# Fitting a nanobody to a bacterial dioxygenase

Let's begin with the surface our nanobody covers. The target is a bacterial protein of the phytanoyl-CoA dioxygenase family, and the site has a floor of beta strands, where serines and a glycine lie among tyrosines and basic side chains. Beside it, loops and a short helical stretch offer leucines, charged groups and exposed backbone.

Here is the target: MNEDQKYFFDVTGYLVLEDLLTHDHCEQLVEAINRIAETPVAQLPKGVSYSTPSPNEISVGDLTSADPIFANLIDLPPVIDILKAIINPKLRLEISYARIRRRGYAGLEIHGGGDGVDPIFSYHHFNGQIYSAHTVVAFNLTDVSEEEGGFVCIPGSHKANFSLPLDRRGFKNGKIDTSLLRSVPCKAGSAVIFTEALSHGATPWENDRERVNLFYKYNHAGIKWRNFWPSKEALERMTPSQRSFYSEVGSDPREKRIPHLGR

And here is the starting nanobody: EVQLVESGGGLVQPGGSLRLSCAASGFTFEEYAFHWVRQAPGKGLEWIGRIWVSGDTDYAPSLKSLVTISRDNSKNTLYLQMNSLRAEDTATYYCVRTDNSESDGFIAHWGQGTTVTVSS

Predicted complex (target, then binder):
């Protein structure tokens, strides 16, 4: 993480990494997601499913258990270099999922930020170091222009003391203050990295082509808050580096105490 | 502990109306979105609609003119108003709290359900 990226992330709560995935790689990922969504759930690998969390939206997970192509995204060097700088030298992957959004998707209301943020998701700074204990990497597999919508946030809101009023969070009632919002247009193969303390959402989608994103959520090595573990079979298909993101909490052998350090 | 308790189910005649309630406890009600979902006997789950934190609603297209979801944050209560009931609306009705979006929506807390029977 260079100094310009560090300052931008600290001020705004997000960062864009471009050219992480090639066009062909994005197409392969989209095809794999569609194959999962077209497969009867009983035929999918253990822990893998899909759902319709809202009209015109499909959610697919656990991705890293489904296919090695998704597990290969766990430890991308440009992403991990950022995450180590803003979370911890040791990381855990909490969850991975995909979202497919089609014309008529109503959006995802603004959420996060303010005094409602769980302390384990909060953003801190101490002694020149950023601590964003729960951080999202949102891979963009399809192009999204500013006019088309997509990921939206309130820059700086990861440090806000007060929550956005409830009736200002939706896109339908016209009460949201658009001067607070930043749309983050993205090319296929880019990613948005953002702190979960950031107020963010997704605008409605009214285009004929599908919008497809992957979400990989990383924690500090000492944090696990979901009751999910990859199957033995899924872990066996992973590299040692990929598996290290699913280590037991507090089981890192490099963090052993030195019990006899002198006074 | 998160608790969701549905009520207001029962026997109703075709063409009638019914209002279901979902009483919530153990969390900050106003910070969550909620869904109504139903399951007819021998059938799969059917999504009815959702109410957001903002109070905005979304409905299944086939049910949009027949149902209204509302919330009363001061009473920690979610409501489903159903009108022009038909035999096909016979089902167990569930209220569902979803994560307020830090998650992918795979984690949901379900109520126990309340049964509605529509028969002449």
């Amino acid at each position: 993480m260079n100094e310009d990226q560090k300052y931008f992330f600290d001020v705004t709560g997000y960062l864009v990494l471009e050219d992480l995935l090639t066009h062909d790689h994005c197409e392969q990922l989209v095809e794999a997601i569609n194959r999962i969504a077209e497969t009867p759930v009983a035929q999918l690998p253990k822990g893998v499913s899909y759902s319709t969390p809202s009209p015109n939206e499909i959610s697919v997970g656990d991705l890293t258990s489904a296919d090695p192509i998704f597990a290969n995204l766990i430890d991308l060097p440009p992403v991990i270099d950022i995450l180590k700088a803003i979370i911890n030298p040791k990381l855990r992957l909490e969850i991975s999922y995909a979202r497919i959004r089609r014309r008529g998707y109503a959006g995802l209301e603004i959420h996060g930020g303010g005094d409602g943020v769980d302390p384990i998701f909060s953003y801190h700074h101490f002694n020149g170091q950023i601590y964003s204990a729960h951080t999202v990497v949102a891979f963009n597999l399809t192009d999204v222009s500013e006019e088309e919508g997509g990921f939206v946030c309130i820059p700086g809101s990861h440090k806000a003391n007060f929550s956005l009023p409830l009736d200002r969070r939706g896109f339908k009632n016209g009460k949201i203050d658009t001067s607070l919002l930043r749309s983050v247009p993205c090319k296929a193969g880019s990613a948005v990295i953002f702190t979960e303390a950031l107020s963010h959402g997704a605008t409605p989608w009214e285009n004929d082509r599908e919008r497809v994103n992957l979400f990989y959520k990383y924690n500090h090595a000492g944090i696990k808050w979901r009751n999910f573990w990859p199957s033995k079979e899924a872990l066996e298909r992973m590299t040692p580096s990929q598996r290290s993101f699913y280590s037991e909490v507090g089981s890192d052998p490099r963090e052993k105490r030195i019990p006899h350090l002198g006074r | 502990e998160v608790q969701l308790v549905e009520s207001g189910g029962g026997l109703v005649q075709p063409g009638g109306s019914l209002r279901l309630s979902c009483a919530a406890s153990g969390f900050t009600f106003e910070e969550y979105a909620f869904h109504w979902v139903r399951q007819a006997p021998g059938k799969g789950l059917e999504w009815i609609g959702r109410i957001w934190v903002s109070g905005d609603t979304d409905y299944a297209p086939s049910l949009k003119s027949l149902v209204t979801i509302s919330r009363d944050n001061s009473k920690n209560t979610l409501y489903l108003q159903m009108n022009s009931l038909r035999a096909e609306d016979t089902a167990t009705y569930y209220c569902v709290r979803t994560d307020n979006s830090e998650s992918d929506g795979f984690i949901a807390h379900w109520g126990q359900g309340t049964t509605v029977t529509v028969s002449s």

Numbering runs sequentially along each chain, without an antibody scheme. Every structure and binding effect we discuss comes from prediction, not measurement. Each design builds on the running best, and its mutations carry forward only if it ranks higher.

## 1. Trp52 to Asn, Asn100 to Gln, Glu102 to His, Asp104 to Tyr

With one mutation in CDR2 and three in CDR3, predicted affinity is about the same. The smaller Asn52 keeps the target's Glu109 but lets go of its Leu108, and Gln100 stays peripheral. His102 gains hydrogen bonds to target Tyr97 and Arg99, while Tyr104 gives up a backbone bond to that arginine. Gains and losses may cancel, and we keep the starting nanobody.

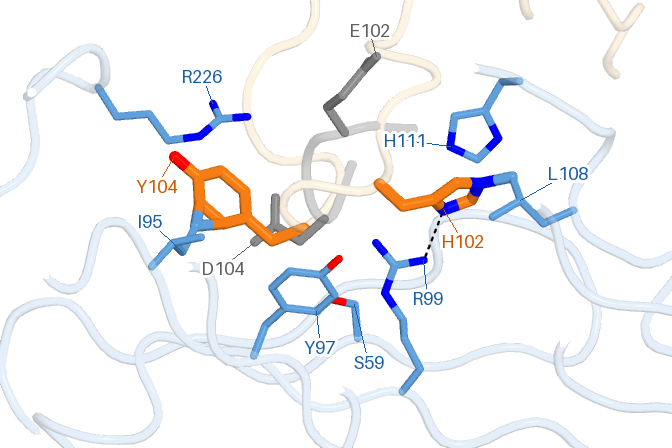
Glu102 to His and Asp104 to Tyr, with the old binder laid onto the new pose, old side chains gray, new ones orange, and target residues including Tyr97 and Arg99 blue. Here and below, any dashes link polar atoms that lie close in one sampled model; the text goes by what most predictions agree on, which may be fewer bonds.

## 2. Trp52 to Phe

Computed binding goes up. In CDR2, tryptophan lies against the target's Leu108 and Glu109, whereas phenylalanine meets Ala106 and Glu109. Nearby, binder Val53 gains a backbone hydrogen bond to Glu109, and binder Arg50 gains a hydrogen bond to target Ser54 and a salt bridge to target Glu57. A compact, nonpolar ring may let the loop settle more comfortably. This becomes the running best.

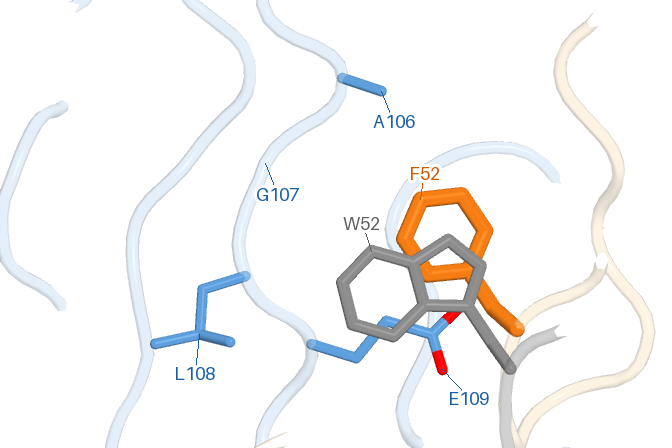
Trp52 to Phe, beside the target loop from Ala106 through Glu109.

## 3. Ser103 to Glu

This CDR3 mutation ranks level with the running best. Serine only grazes the target's Arg226; glutamate forms salt bridges with target Lys217 and Arg226 and rests against Ile95 and Tyr97. An acid suits those basic neighbors, but the cost of stripping water from the charges may offset the attraction. We keep serine.

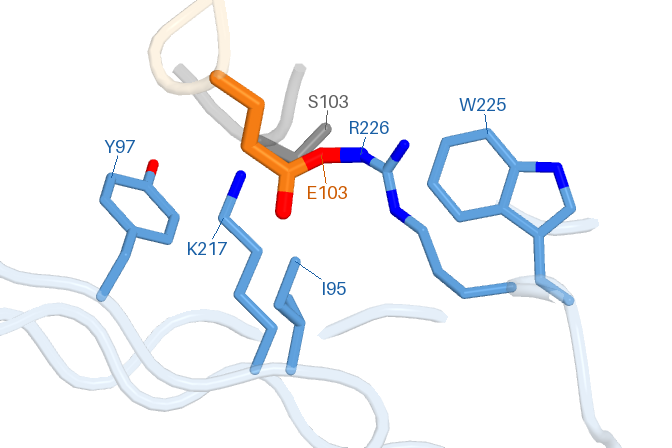
Ser103 to Glu, with target Ile95, Tyr97, Lys217 and Arg226.

## 4. Ala108 to Pro

Predicted affinity hardly moves. Neither residue has a lasting target contact from this position, late in CDR3. Elsewhere, binder Arg50 loses its hydrogen bond and salt bridge, and Phe52 leaves target Ala106. That suggests these particular contacts are dispensable, even though they arrived with an improvement. Alanine stays.

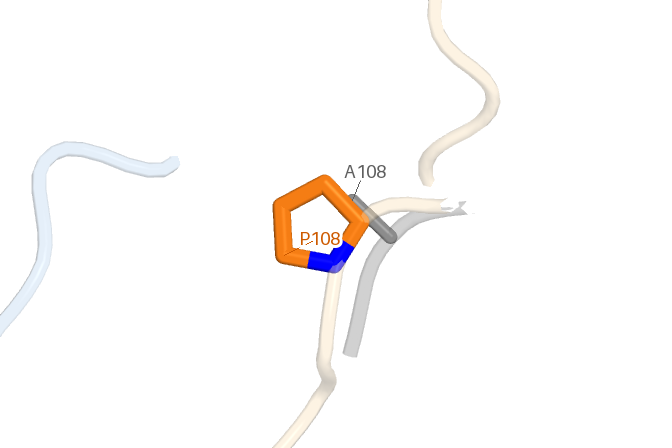
Ala108 to Pro, with no target residue near enough to be drawn.

## 5. Phe52 to Trp, Asp56 to Ser, Asn100 to Pro, Glu102 to Asp

This design ranks lower, and we set it aside. With tryptophan back, the bonds that binder Arg50 and Val53 gained in design 2 disappear. Ser56 also lacks aspartate's hydrogen bond to the backbone of target Lys172. In CDR3, Pro100 remains marginal, and Asp102 moves its backbone bond from target Tyr97 to Arg99. The CDR2 losses plausibly outweigh new salt bridges elsewhere, though we cannot divide the blame.

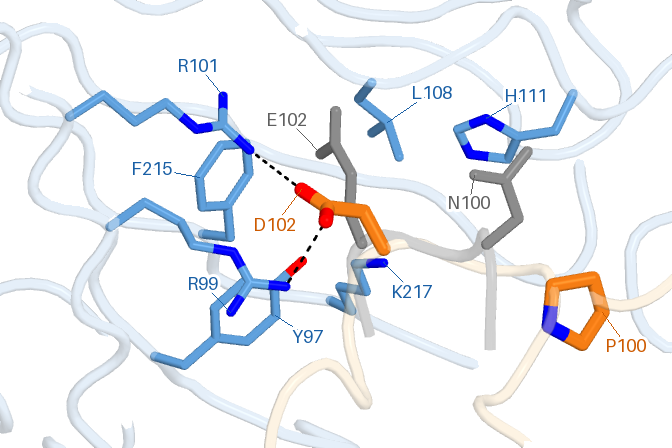
Glu102 to Asp and Asn100 to Pro, near target Tyr97, Arg99, Leu108 and His111.

## 6. Asn100 to Pro, Ser101 to Arg, Glu102 to Asp, Phe106 to Leu

Four CDR3 mutations leave computed binding essentially unchanged. Pro100 and Arg101 turn glancing contacts with target His111 into closer ones, and Asp102 trades a backbone bond to target Tyr97 for a salt bridge with Arg226. Meanwhile Leu106 leaves the strand surface that phenylalanine covers, the target's Ser59, Val60, Gly61 and Tyr97. It looks like an even exchange, and nothing carries forward.

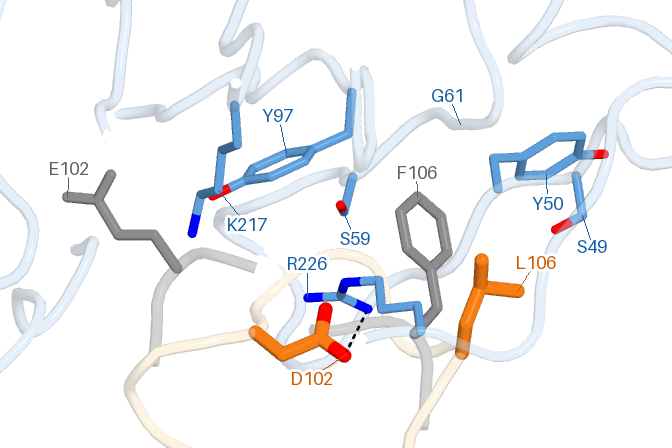
Glu102 to Asp and Phe106 to Leu, with target Ser49, Ser59, Gly61, Tyr97 and Arg226.

## 7. Gly105 to Phe

The ranking stays about the same. Glycine in CDR3 scarcely reaches the target, while the new ring lies across its Ser59, Val60 and Tyr97. Binder Phe106 already covers those residues in the running best, so a second ring may have little to add. We retain glycine.

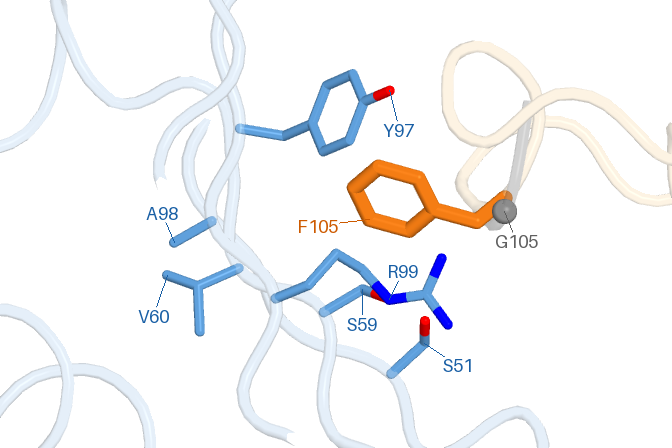
Gly105 to Phe, alongside target Ser59, Val60 and Tyr97.

## 8. Arg50 to Asn, Ser54 to Val, Asn100 to Thr, Ile107 to Arg

Together these are expected to leave affinity much as it is. Asn50 loses arginine's polar contacts, again suggesting they are optional. Binder Val54 cannot make serine's side-chain hydrogen bond to target Glu109, but it keeps the backbone bond and leans on target Leu166, which may compensate. Thr100 and Arg107, like their predecessors, only brush the surface. The running best stands.

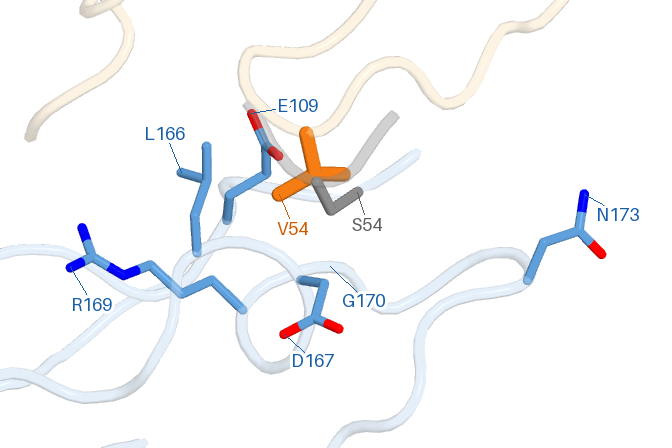
Ser54 to Val, near target Glu109, Leu166 and Asp167.

## 9. Phe52 to His

Predicted affinity is lower. Histidine still meets target Glu109 but loses Ala106. Binder Arg50 also loses its hydrogen bond, and Asp56 its bond to the backbone of target Lys172. Being smaller than tryptophan is apparently not enough: phenylalanine's combination of size and nonpolar character may be what seats CDR2. We keep Phe52.

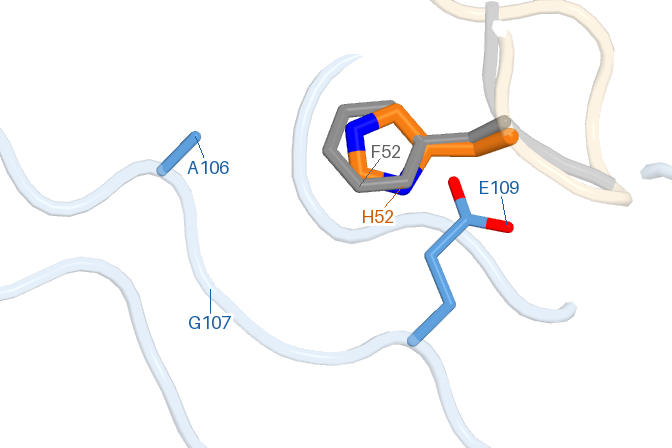
Phe52 to His, facing target Ala106, Gly107 and Glu109.

## 10. Glu30 to Ile, Val53 to Trp, Ser103 to Leu, Phe106 to Ser

Computed binding goes down sharply, and the pose shifts. In CDR1, Ile30 loosens the contact with target Leu166. Bulky Trp53 still reaches that leucine but loses the backbone bond to target Glu109. Leu103 now meets target Pro53, and little Ser106 abandons the strand surface. Disturbing CDR2 and CDR3 together may dislodge the nanobody, although no single cause is isolated. We discard all four.

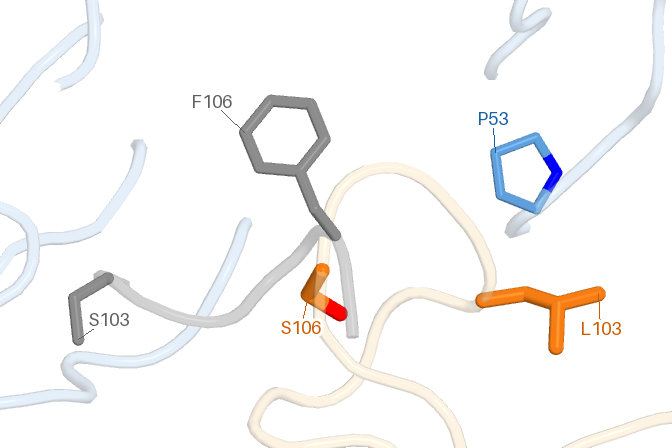
Phe106 to Ser and Ser103 to Leu, with target Pro53 and the old binder laid onto the new pose.

## 11. Asp56 to Ile

This single CDR2 mutation is expected to reduce affinity greatly. Isoleucine still touches target Lys172 and Asn173, and even adds Gly170. But its side chain cannot hydrogen-bond to the Lys172 backbone, and neighboring binder Thr57 loses its own backbone bond to that residue. We can infer that these bonds matter more than relieving the repulsion between Asp56 and target Glu109. Aspartate stays.

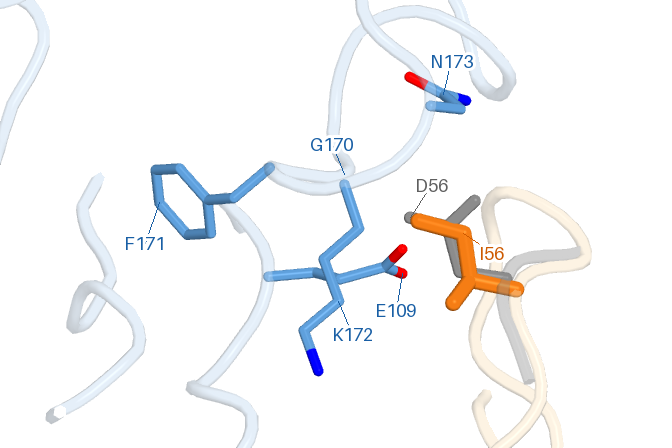
Asp56 to Ile, with target Glu109 and the loop from Gly170 through Asn173.

## 12. Arg50 to Ser, Phe52 to His, Ser54 to Asn, Asp104 to Gln

This combination ranks far lower and is dropped. The nanobody cannot be placed reliably, so we have no new contacts to explain the fall. The replaced residues engage the target's Glu57, Glu109 and Arg226, among others. His52 is unfavorable alone, but the contributions of the rest remain unknown.

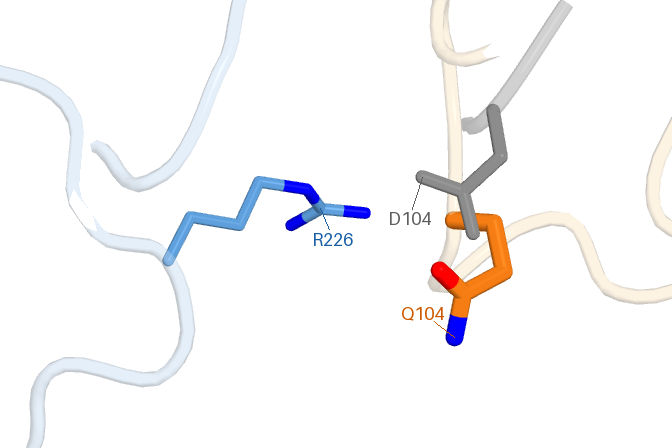
Asp104 to Gln, with target Arg226.

## 13. Phe52 to Asn, Val53 to Gly, Asp56 to Thr, Glu102 to Val

Predicted affinity is much lower, and the pose is too uncertain to interpret. CDR2 gives up the ring beside target Glu109, the valine against Leu166 and the carboxylate bonded to Lys172. In CDR3, valine replaces a residue whose backbone bonds to target Tyr97. A weakened CDR2 would fit our earlier results, but that is an inference. We stay with the running best.

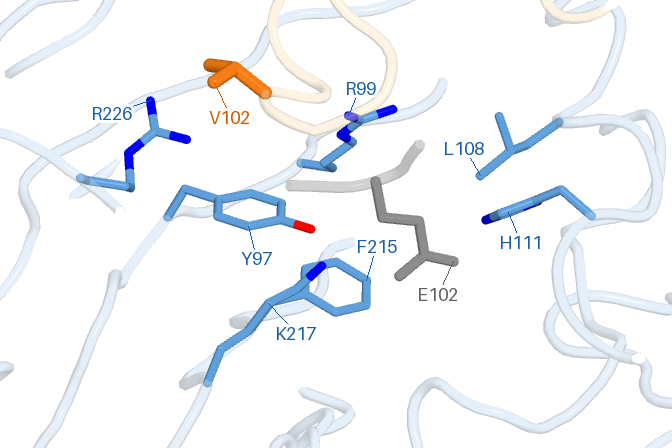
Glu102 to Val, laid onto the earlier design's pose, near target Tyr97, Arg99, His111 and Lys217.

## 14. His35 to Gln, Asn100 to Asp, Ser101 to Thr, Phe106 to Leu

This set is expected to enhance affinity, and it becomes the running best. In CDR1, histidine only skims target Pro53, whereas Gln35 hydrogen-bonds to its backbone. Thr101 settles more closely against target His111. Leu106 keeps the target's Ser59 and Gly61 and exchanges Val60 and Tyr97 for Ser49, Tyr50 and Ser51.

There are apparent costs too: Asp100 sits near the like-charged target Glu57, and binder Arg50 loses its salt bridge there. Better fit may outweigh them, but the credit belongs to the group. Remember that the same leucine hardly reaches the target in design 6.

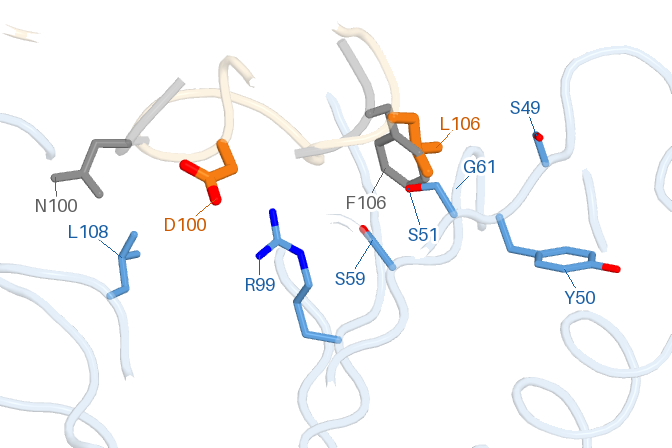
Phe106 to Leu and Asn100 to Asp, with target Ser49, Tyr50, Ser51, Ser59, Gly61 and Arg99.

## What this target wants

Design 14 is our best overall. It carries His35 to Gln, Trp52 to Phe, Asn100 to Asp, Ser101 to Thr and Phe106 to Leu, and it ranks higher than the start, with moderate confidence in its predicted interface.

Here is its sequence: EVQLVESGGGLVQPGGSLRLSCAASGFTFEEYAFQWVRQAPGKGLEWIGRIFVSGDTDYAPSLKSLVTISRDNSKNTLYLQMNSLRAEDTATYYCVRTDDTESDGLIAHWGQGTTVTVSS

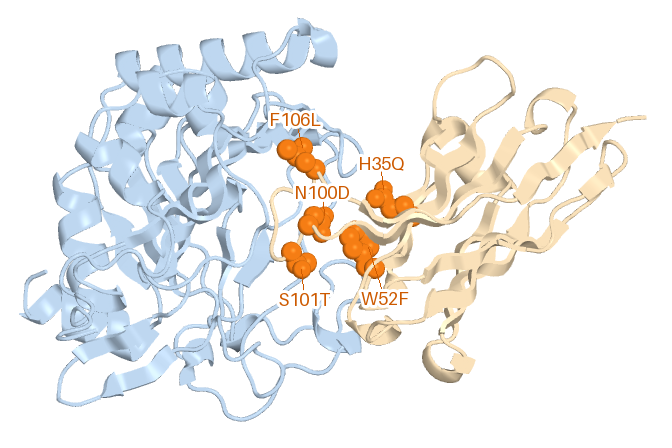
The whole final complex, with the target pale blue, the binder pale orange and side chains that differ from the start as orange spheres.

The predictions favor a CDR2 held against the target's Glu109 and Lys172. The clearest evidence supports a compact nonpolar ring, phenylalanine, at binder position 52 and a hydrogen-bond acceptor, aspartate, at 56. Around them, binder Val53, Ser54 and Thr57 supply backbone hydrogen bonds, while Glu30 and Val53 cover target Leu166.

Across the strands, they favor a substantial hydrophobic side chain at binder position 106, either phenylalanine or, with suitable neighbors, leucine. In the final model, binder residues 103 through 105 make backbone bonds to those strands. Polar Gln35 bonds to target Pro53, small Thr101 meets target His111, and framework Trp47 rests on target Pro55, though none is tested alone.

What should we avoid? The predictions argue against tryptophan or histidine at 52, against trading Asp56's hydrogen bonding for hydrophobic contact, and against combinations that strip several of these anchors together. They also give little reward for extra salt bridges or a second ring on covered surface, so look first at how well the loops fit and whether their backbone hydrogen bonds survive.